# An antibody Fv against a bacterial S23 ribosomal protein

The target was a bacterial S23 ribosomal protein, or possibly one domain of it. The site was largely helical and drew on two stretches of the chain, with basic side chains lying among hydrophobic ones.

Target sequence: MPSNIAEGMTRPTIKDRIRFLHIARGSCAELRTQIYIGMEIDYIHREKGLQWVAETKEIAAMLSGLIHKQFDFGKC

Starting Fv: VH: QVQLVQSGAEVKKPGASVKVSCKASGYNFADNYMHWVRQAPGQGLEWMGYIFPGAGLTKYNEKFKGKATMTSDTSASTAYMELSSLRSDDTAVYYCARLNLMNIALDYWGQGTTVTVSS VL: DIVMTQSPSTLSASVGDRVTITCKASQSVGDALAWYQQKPGKAPKLLISDATSLESGVPSRFSGSGSGTEFTLTISSLQPDDFATYFCQQSDRLPFTFGQGTKLEIK

Co-folded model of the target and the binder:
Amino acid sequence: MPSNIAEGMTRPTIKDRIRFLHIARGSCAELRTQIYIGMEIDYIHREKGLQWVAETKEIAAMLSGLIHKQFDFGKC
Amino acid sequence: QVQLVQSGAEVKKPGASVKVSCKASGYNFADNYMHWVRQAPGQGLEWMGYIFPGAGLTKYNEKFKGKATMTSDTSASTAYMELSSLRSDDTAVYYCARLNLMNIALDYWGQGTTVTVSS
Amino acid sequence: DIVMTQSPSTLSASVGDRVTITCKASQSVGDALAWYQQKPGKAPKLLISDATSLESGVPSRFSGSGSGTEFTLTISSLQPDDFATYFCQQSDRLPFTFGQGTKLEIK
């Protein structure tokens, strides 16, 4: 997830940056699913797991805001 | 089986408002960018703006700021566009379309909603 | 705004013909270029993204080429289903802009 964000922000085109930020959102959703499964099979405490789920939602929201900011009007 | 189904045709008088809906199915509505495009009779296509329903983020083509308001209801998987203070030159077909973030292209379109403004 | 200019505006051709439609951008858009087909009374349909990538379900007689400021859509052997209006669209920056369209008619 952090490496996908860093790669997205260093790419030369807006389209490439959006693509890599979108991939990072997918990784965040995958992690969230793994946390839910961990709670269901008792590998992860419910209270800690729910905290981590909330953090993944916050990260996904930030990534969506970064994608929104990548859309540019009228350069040059 | 991505599908975008828009509300039916509208006939309005100048000065009125209209709210067009676009109901999405077959994908995660809240996590994807919904765009609006208009086509005046016999004319080309004109991008109006987008909404990201999960966070209510919008961007508008400057031409349509103050004219169009884009909203959504994530529980109904439905995007809305309201046009205010209608004039005869707002007569057009209005499309919703989903943006594919992998290639930044509009890959699925609604069937279009014809809005006719006549005095 | 980036102005997209298509040529020709109207093209008459016969079934079996090879046709080429050109799209020129007023500034470089890299490969951020899509082609759409629109039939009367219908929504546009995405044919090509990233200037050259054929969308799933689109017949292989359609191809795209170009980058930067000049792009082409080629139909190698026209079929009856291909008579429509074609639009290019840049997606490099907002506002997204479309070419004025090319109407492909039966000769």

Numbering is sequential along each chain, and binder residues carry the prefix VH or VL. All structures and outcomes here come from prediction, and none from measurement.

## CDR-L1 and CDR-H2

The first variant was VL A32S, at an alanine that only grazed target K15. The mutant was predicted to bind about as well as the starting design, which remained the running best. Serine also just brushed K15, so its hydroxyl probably had little to work with.

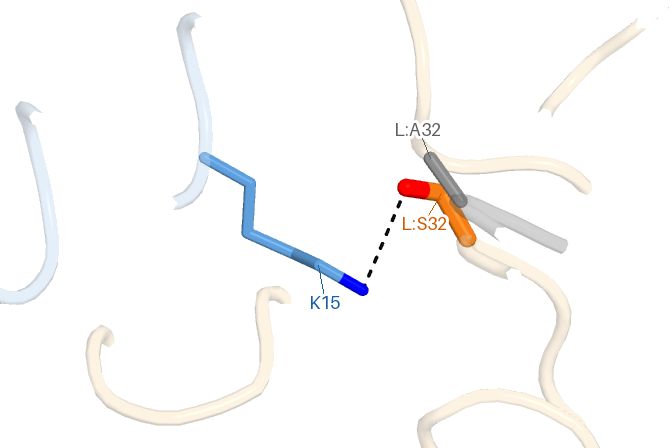
VL A32S beside target K15, with the old side chain in gray, the new one in orange and the target in blue. Dashes in these pictures mark polar contacts in a single prediction; the text counts only contacts that most of the models share.

VH A55L changed a CDR-H2 alanine that had no consistent contact with the target. In the modelled complex, this variant bound more favorably than the running best and was carried forward. The leucine packed against target A61, and elsewhere VL R93 gained a contact with target G74. The longer side chain plausibly covered a small nonpolar patch beyond alanine's reach.

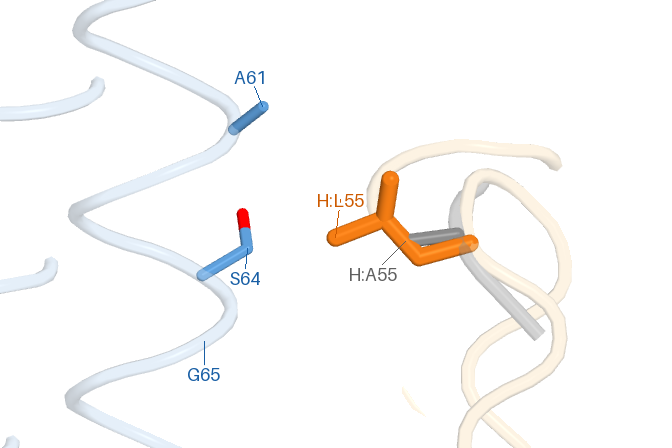
VH A55L with target A61, S64 and G65.

VH L55P and VH L57A together replaced the leucines resting on target A61 and H68, respectively. Carrying both, the binder was predicted to bind far worse than the running best. It could not be placed reliably on the target. Lost packing or proline's constraint on the loop could have been responsible, but the two mutations were not tested separately.

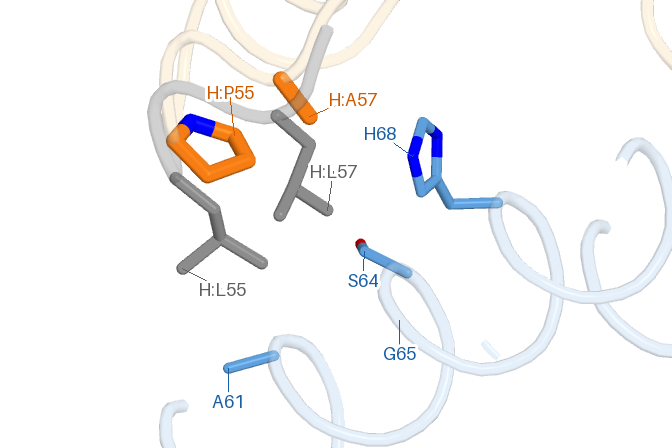
VH L55P and VH L57A with target A61, S64, G65 and H68.

VH L57Y exchanged the leucine on target H68 for an aromatic residue. Our calculations indicated that this disfavored complex formation, so leucine stayed. The tyrosine still met H68 and also reached target G65, so the contacts alone did not explain the loss. A rigid ring may have fitted less comfortably against the helix.

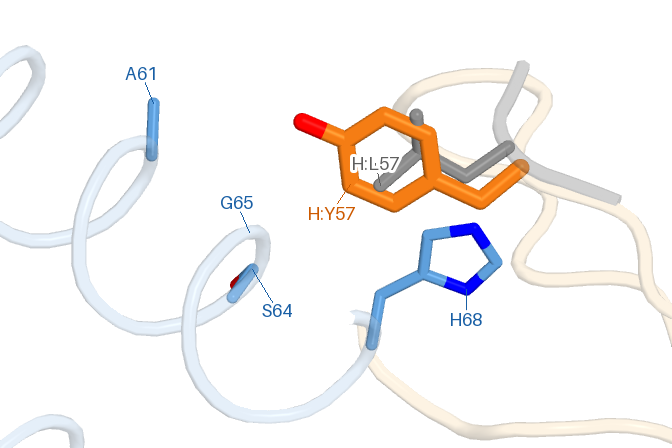
VH L57Y with target A61, S64, G65 and H68.

## CDR-H3 and the surrounding loops

VH L101Y altered a leucine that touched target I18, H22 and I67, bridging both stretches of the site. The mutant was expected to bind less avidly than the running best. No dependable pose emerged, though a reasonable guess is that tyrosine was too bulky or too polar for that junction.

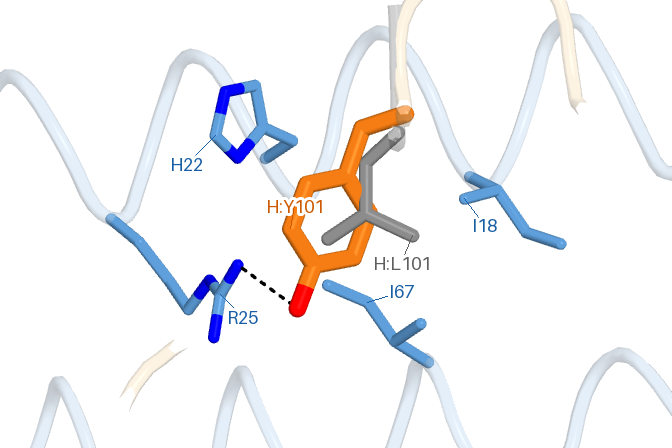
VH L101Y with target I18, H22, R25 and I67.

VH I104T put a smaller, more polar residue in place of an isoleucine lying against target K15 and I18. In the modelled complex, it bound about as favorably as the running best and was not kept. Threonine held both contacts, perhaps because it shares isoleucine's branching at the beta carbon.

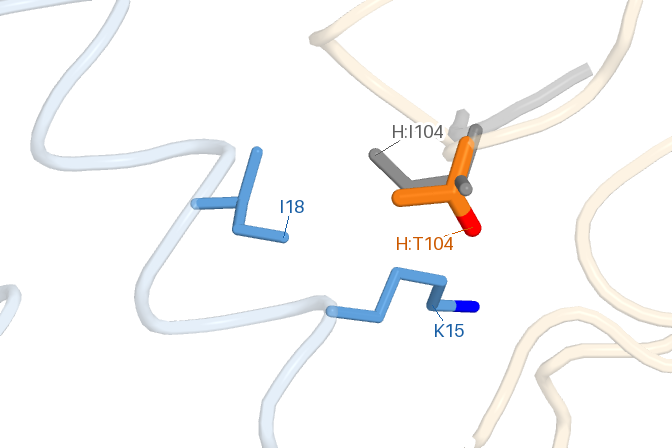
VH I104T with target K15 and I18.

In CDR-L3, VL R93G removed the side chain that leaned on target G74. With this mutation, the binder was predicted to bind much like the running best, which kept its arginine. Glycine made only a glancing contact with G74, suggesting that packing on this target loop residue contributed little.

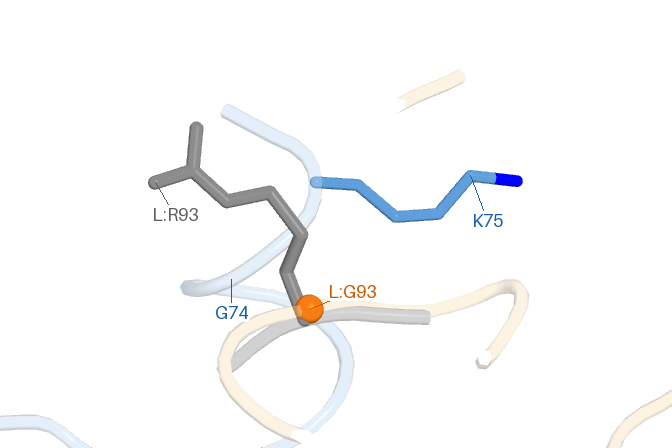
VL R93G with target G74 and K75.

The next variant paired VH F52S with VL A32H. In the running best, the phenylalanine lay against target S64 and the alanine now packed against target K15. Our calculations indicated that the pair strongly disfavored complex formation. They gave no trustworthy pose. Losing the aromatic surface, crowding K15 with a histidine, or both might account for the result.

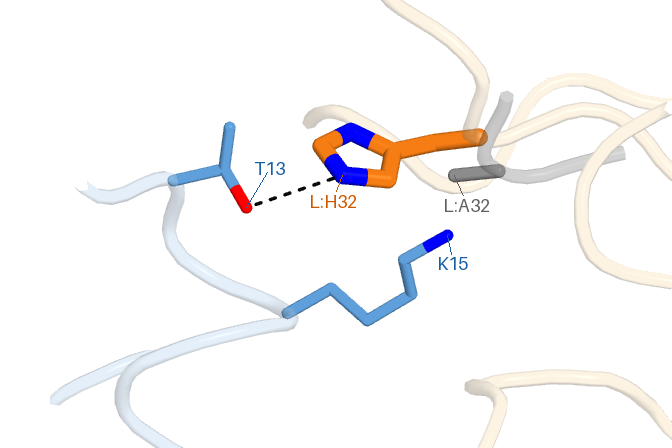
VL A32H with target T13 and K15.

VH I104L replaced the isoleucine on target K15 and I18 with its isomer. This mutant was predicted to bind more avidly and became the running best, with VH L55 still in place. Leucine touched the same two residues, so no new partner explained the gain. Since the beta-branched isoleucine and threonine had fared alike, moving the branch outward may have improved the fit or eased the loop's backbone.

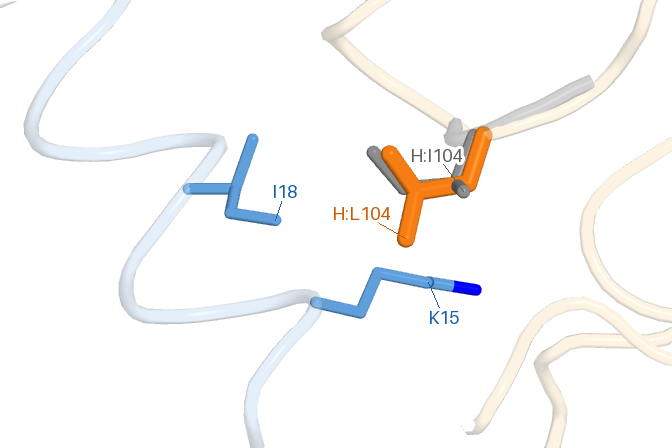
VH I104L with target K15 and I18.

## CDR-H1 and the light-chain loops

VH Y33W came together with VL G30Y. The VH tyrosine had hydrogen-bonded to the backbone of target S64 and packed against target I67, while the VL glycine had no lasting contact. In the modelled complex, the double variant bound more favorably than the running best, and both mutations were carried forward.

The tryptophan packed against S64 and I67 without the hydrogen bond, and the new VL tyrosine reached target T13. Meanwhile, VH K59 lost its contact with target F71. Added aromatic packing may have outweighed these losses, but neither mutation could be credited on its own.

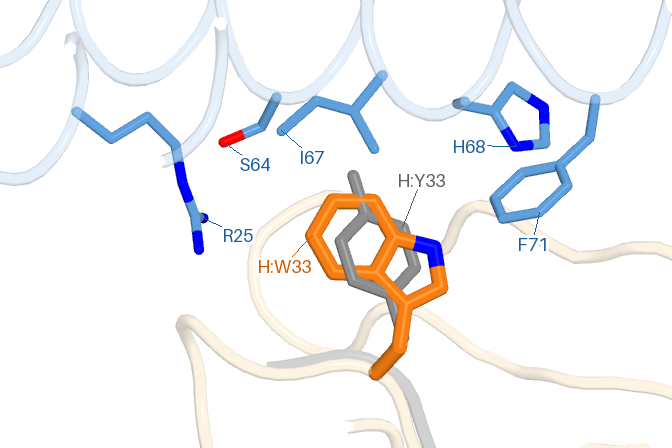
VH Y33W with target R25, S64, I67, H68 and F71.

VL L94F enlarged a CDR-L3 leucine that sat against target F71. Carrying it, the binder was predicted to bind far worse than the running best. The pose was too uncertain to assign contacts. Two phenyl rings can pack well, but VH Y50 and VH L99 also bordered F71, and there may have been no room for another ring.

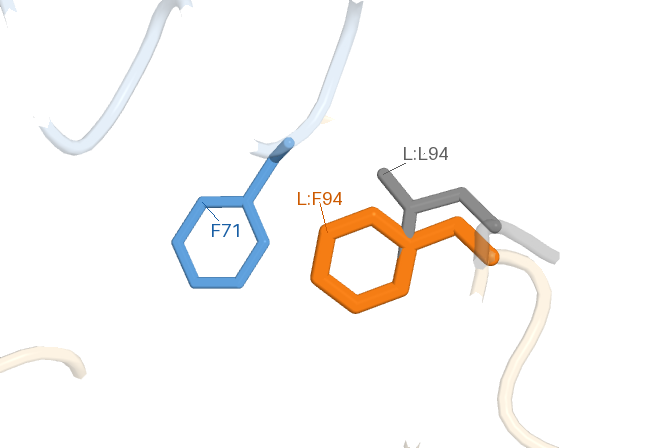
VL L94F with target F71.

## The surface around target I67, H68 and F71

VH L101H placed a histidine where leucine spanned target I18, H22 and I67. By our calculations, it strongly disfavored complex formation relative to the running best. No reliable placement was found. A polar imidazole would presumably be a poor partner for two isoleucines, since burying it costs hydrogen bonds to water.

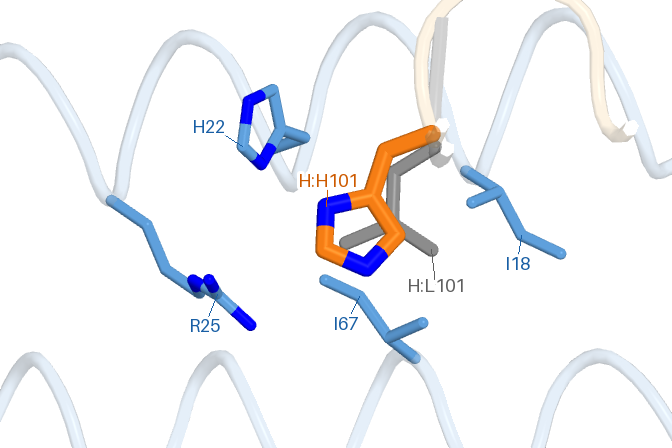
VH L101H with target I18, H22, R25 and I67.

VH L101F changed the same bridging leucine, this time alongside VL D92E, at an aspartate that scarcely reached target I14. The mutant was expected to bind far less avidly than the running best. Phenylalanine kept target H22 and I67 but traded I18 for R25, while the glutamate only skimmed target T13 and I14. The effects could not be separated, although the losses with tyrosine and histidine suggested that rings fitted poorly at VH 101, whatever their polarity.

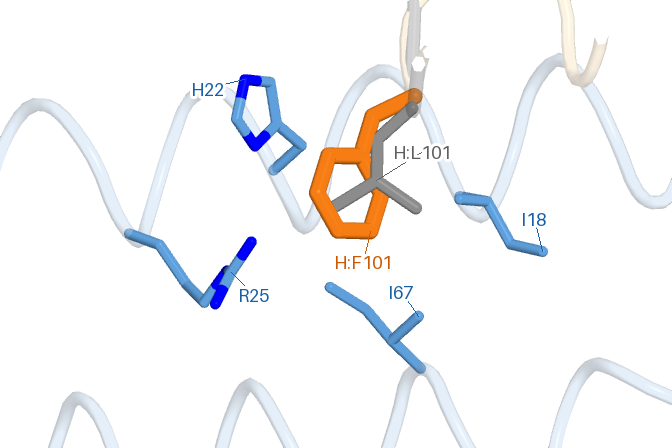
VH L101F with target I18, H22, R25 and I67.

VH Y50D replaced a CDR-H2 tyrosine that hydrogen-bonded to target H68 and packed against both H68 and F71. In the calculations, this variant bound much less favorably than the running best. Its position on the target was unresolved. Aspartate was probably too short to replace the ring, and it would bring a charge close to the nonpolar F71.

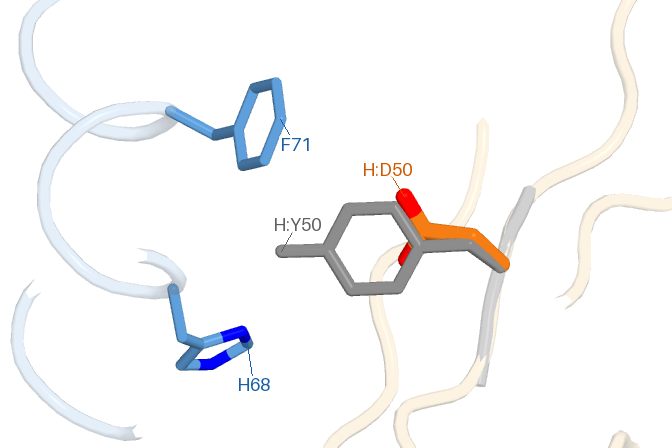
VH Y50D, laid onto the earlier design's pose, with target H68 and F71.

VH Y50R and VL L94M changed that same tyrosine and the VL leucine on target F71. With both mutations, the binder was predicted to bind far worse than the running best. Again there was no credible pose. Loss of the tyrosine would fit the aspartate result, but the methionine could also have contributed.

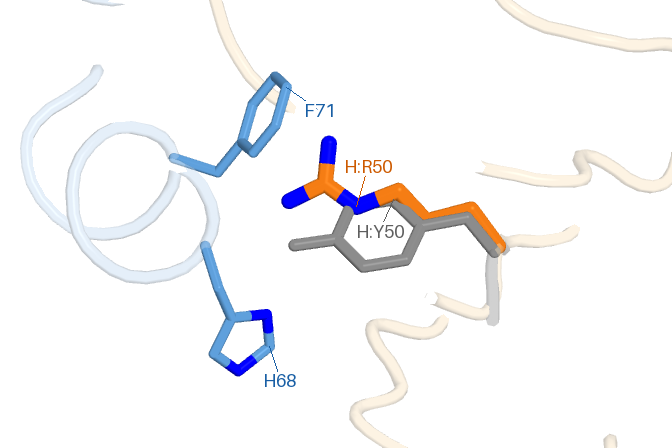
VH Y50R, laid onto the earlier design's pose, with target H68 and F71.

## The whole interface

The best design overall carried VH Y33W, VH A55L, VH I104L and VL G30Y. It was predicted to bind far better than the start, and its interface was modelled with moderate confidence.

Final Fv: VH: QVQLVQSGAEVKKPGASVKVSCKASGYNFADNWMHWVRQAPGQGLEWMGYIFPGLGLTKYNEKFKGKATMTSDTSASTAYMELSSLRSDDTAVYYCARLNLMNLALDYWGQGTTVTVSS VL: DIVMTQSPSTLSASVGDRVTITCKASQSVYDALAWYQQKPGKAPKLLISDATSLESGVPSRFSGSGSGTEFTLTISSLQPDDFATYFCQQSDRLPFTFGQGTKLEIK

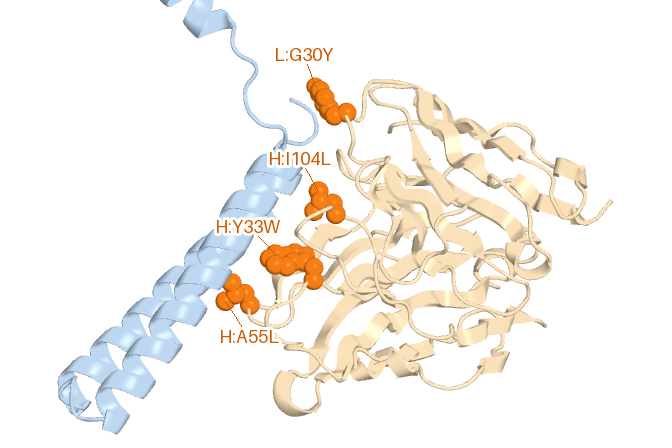
The final complex, with the target in pale blue, the binder in pale orange and the side chains that differ from the start as orange spheres.

The predictions favored close-fitting hydrophobic side chains along the target helices. Leucine was preferred at VH 101 against target I18, H22 and I67, at VH 104 against K15 and I18, at VH 55 against A61, at VH 57 against H68, and at VL 94 against F71. Aromatic residues suited other positions: VH Y50 on target H68 and F71, and the jointly tested VH W33 and VL Y30. VH F52 also remained on target S64, though its contribution was never isolated.

Polar contacts completed the modelled interface. VL D31 and VL D50 formed salt bridges with target K15, and VL D50 another with target R19, while VH D31 and VH M102 made backbone hydrogen bonds with target R25 and R19, respectively. None of these binder residues was varied, so their value was inferred from the structure alone.

Serine at VL 32 and glycine at VL 93 made little predicted difference. The calculations weighed against rings in place of the leucines at VH 57, VH 101 and VL 94, against charged replacements for VH Y50, and against exchanging the two CDR-H2 leucines for proline and alanine. Added bulk tended to be favored where a small residue had yet to reach the target, and disfavored where a leucine already fitted.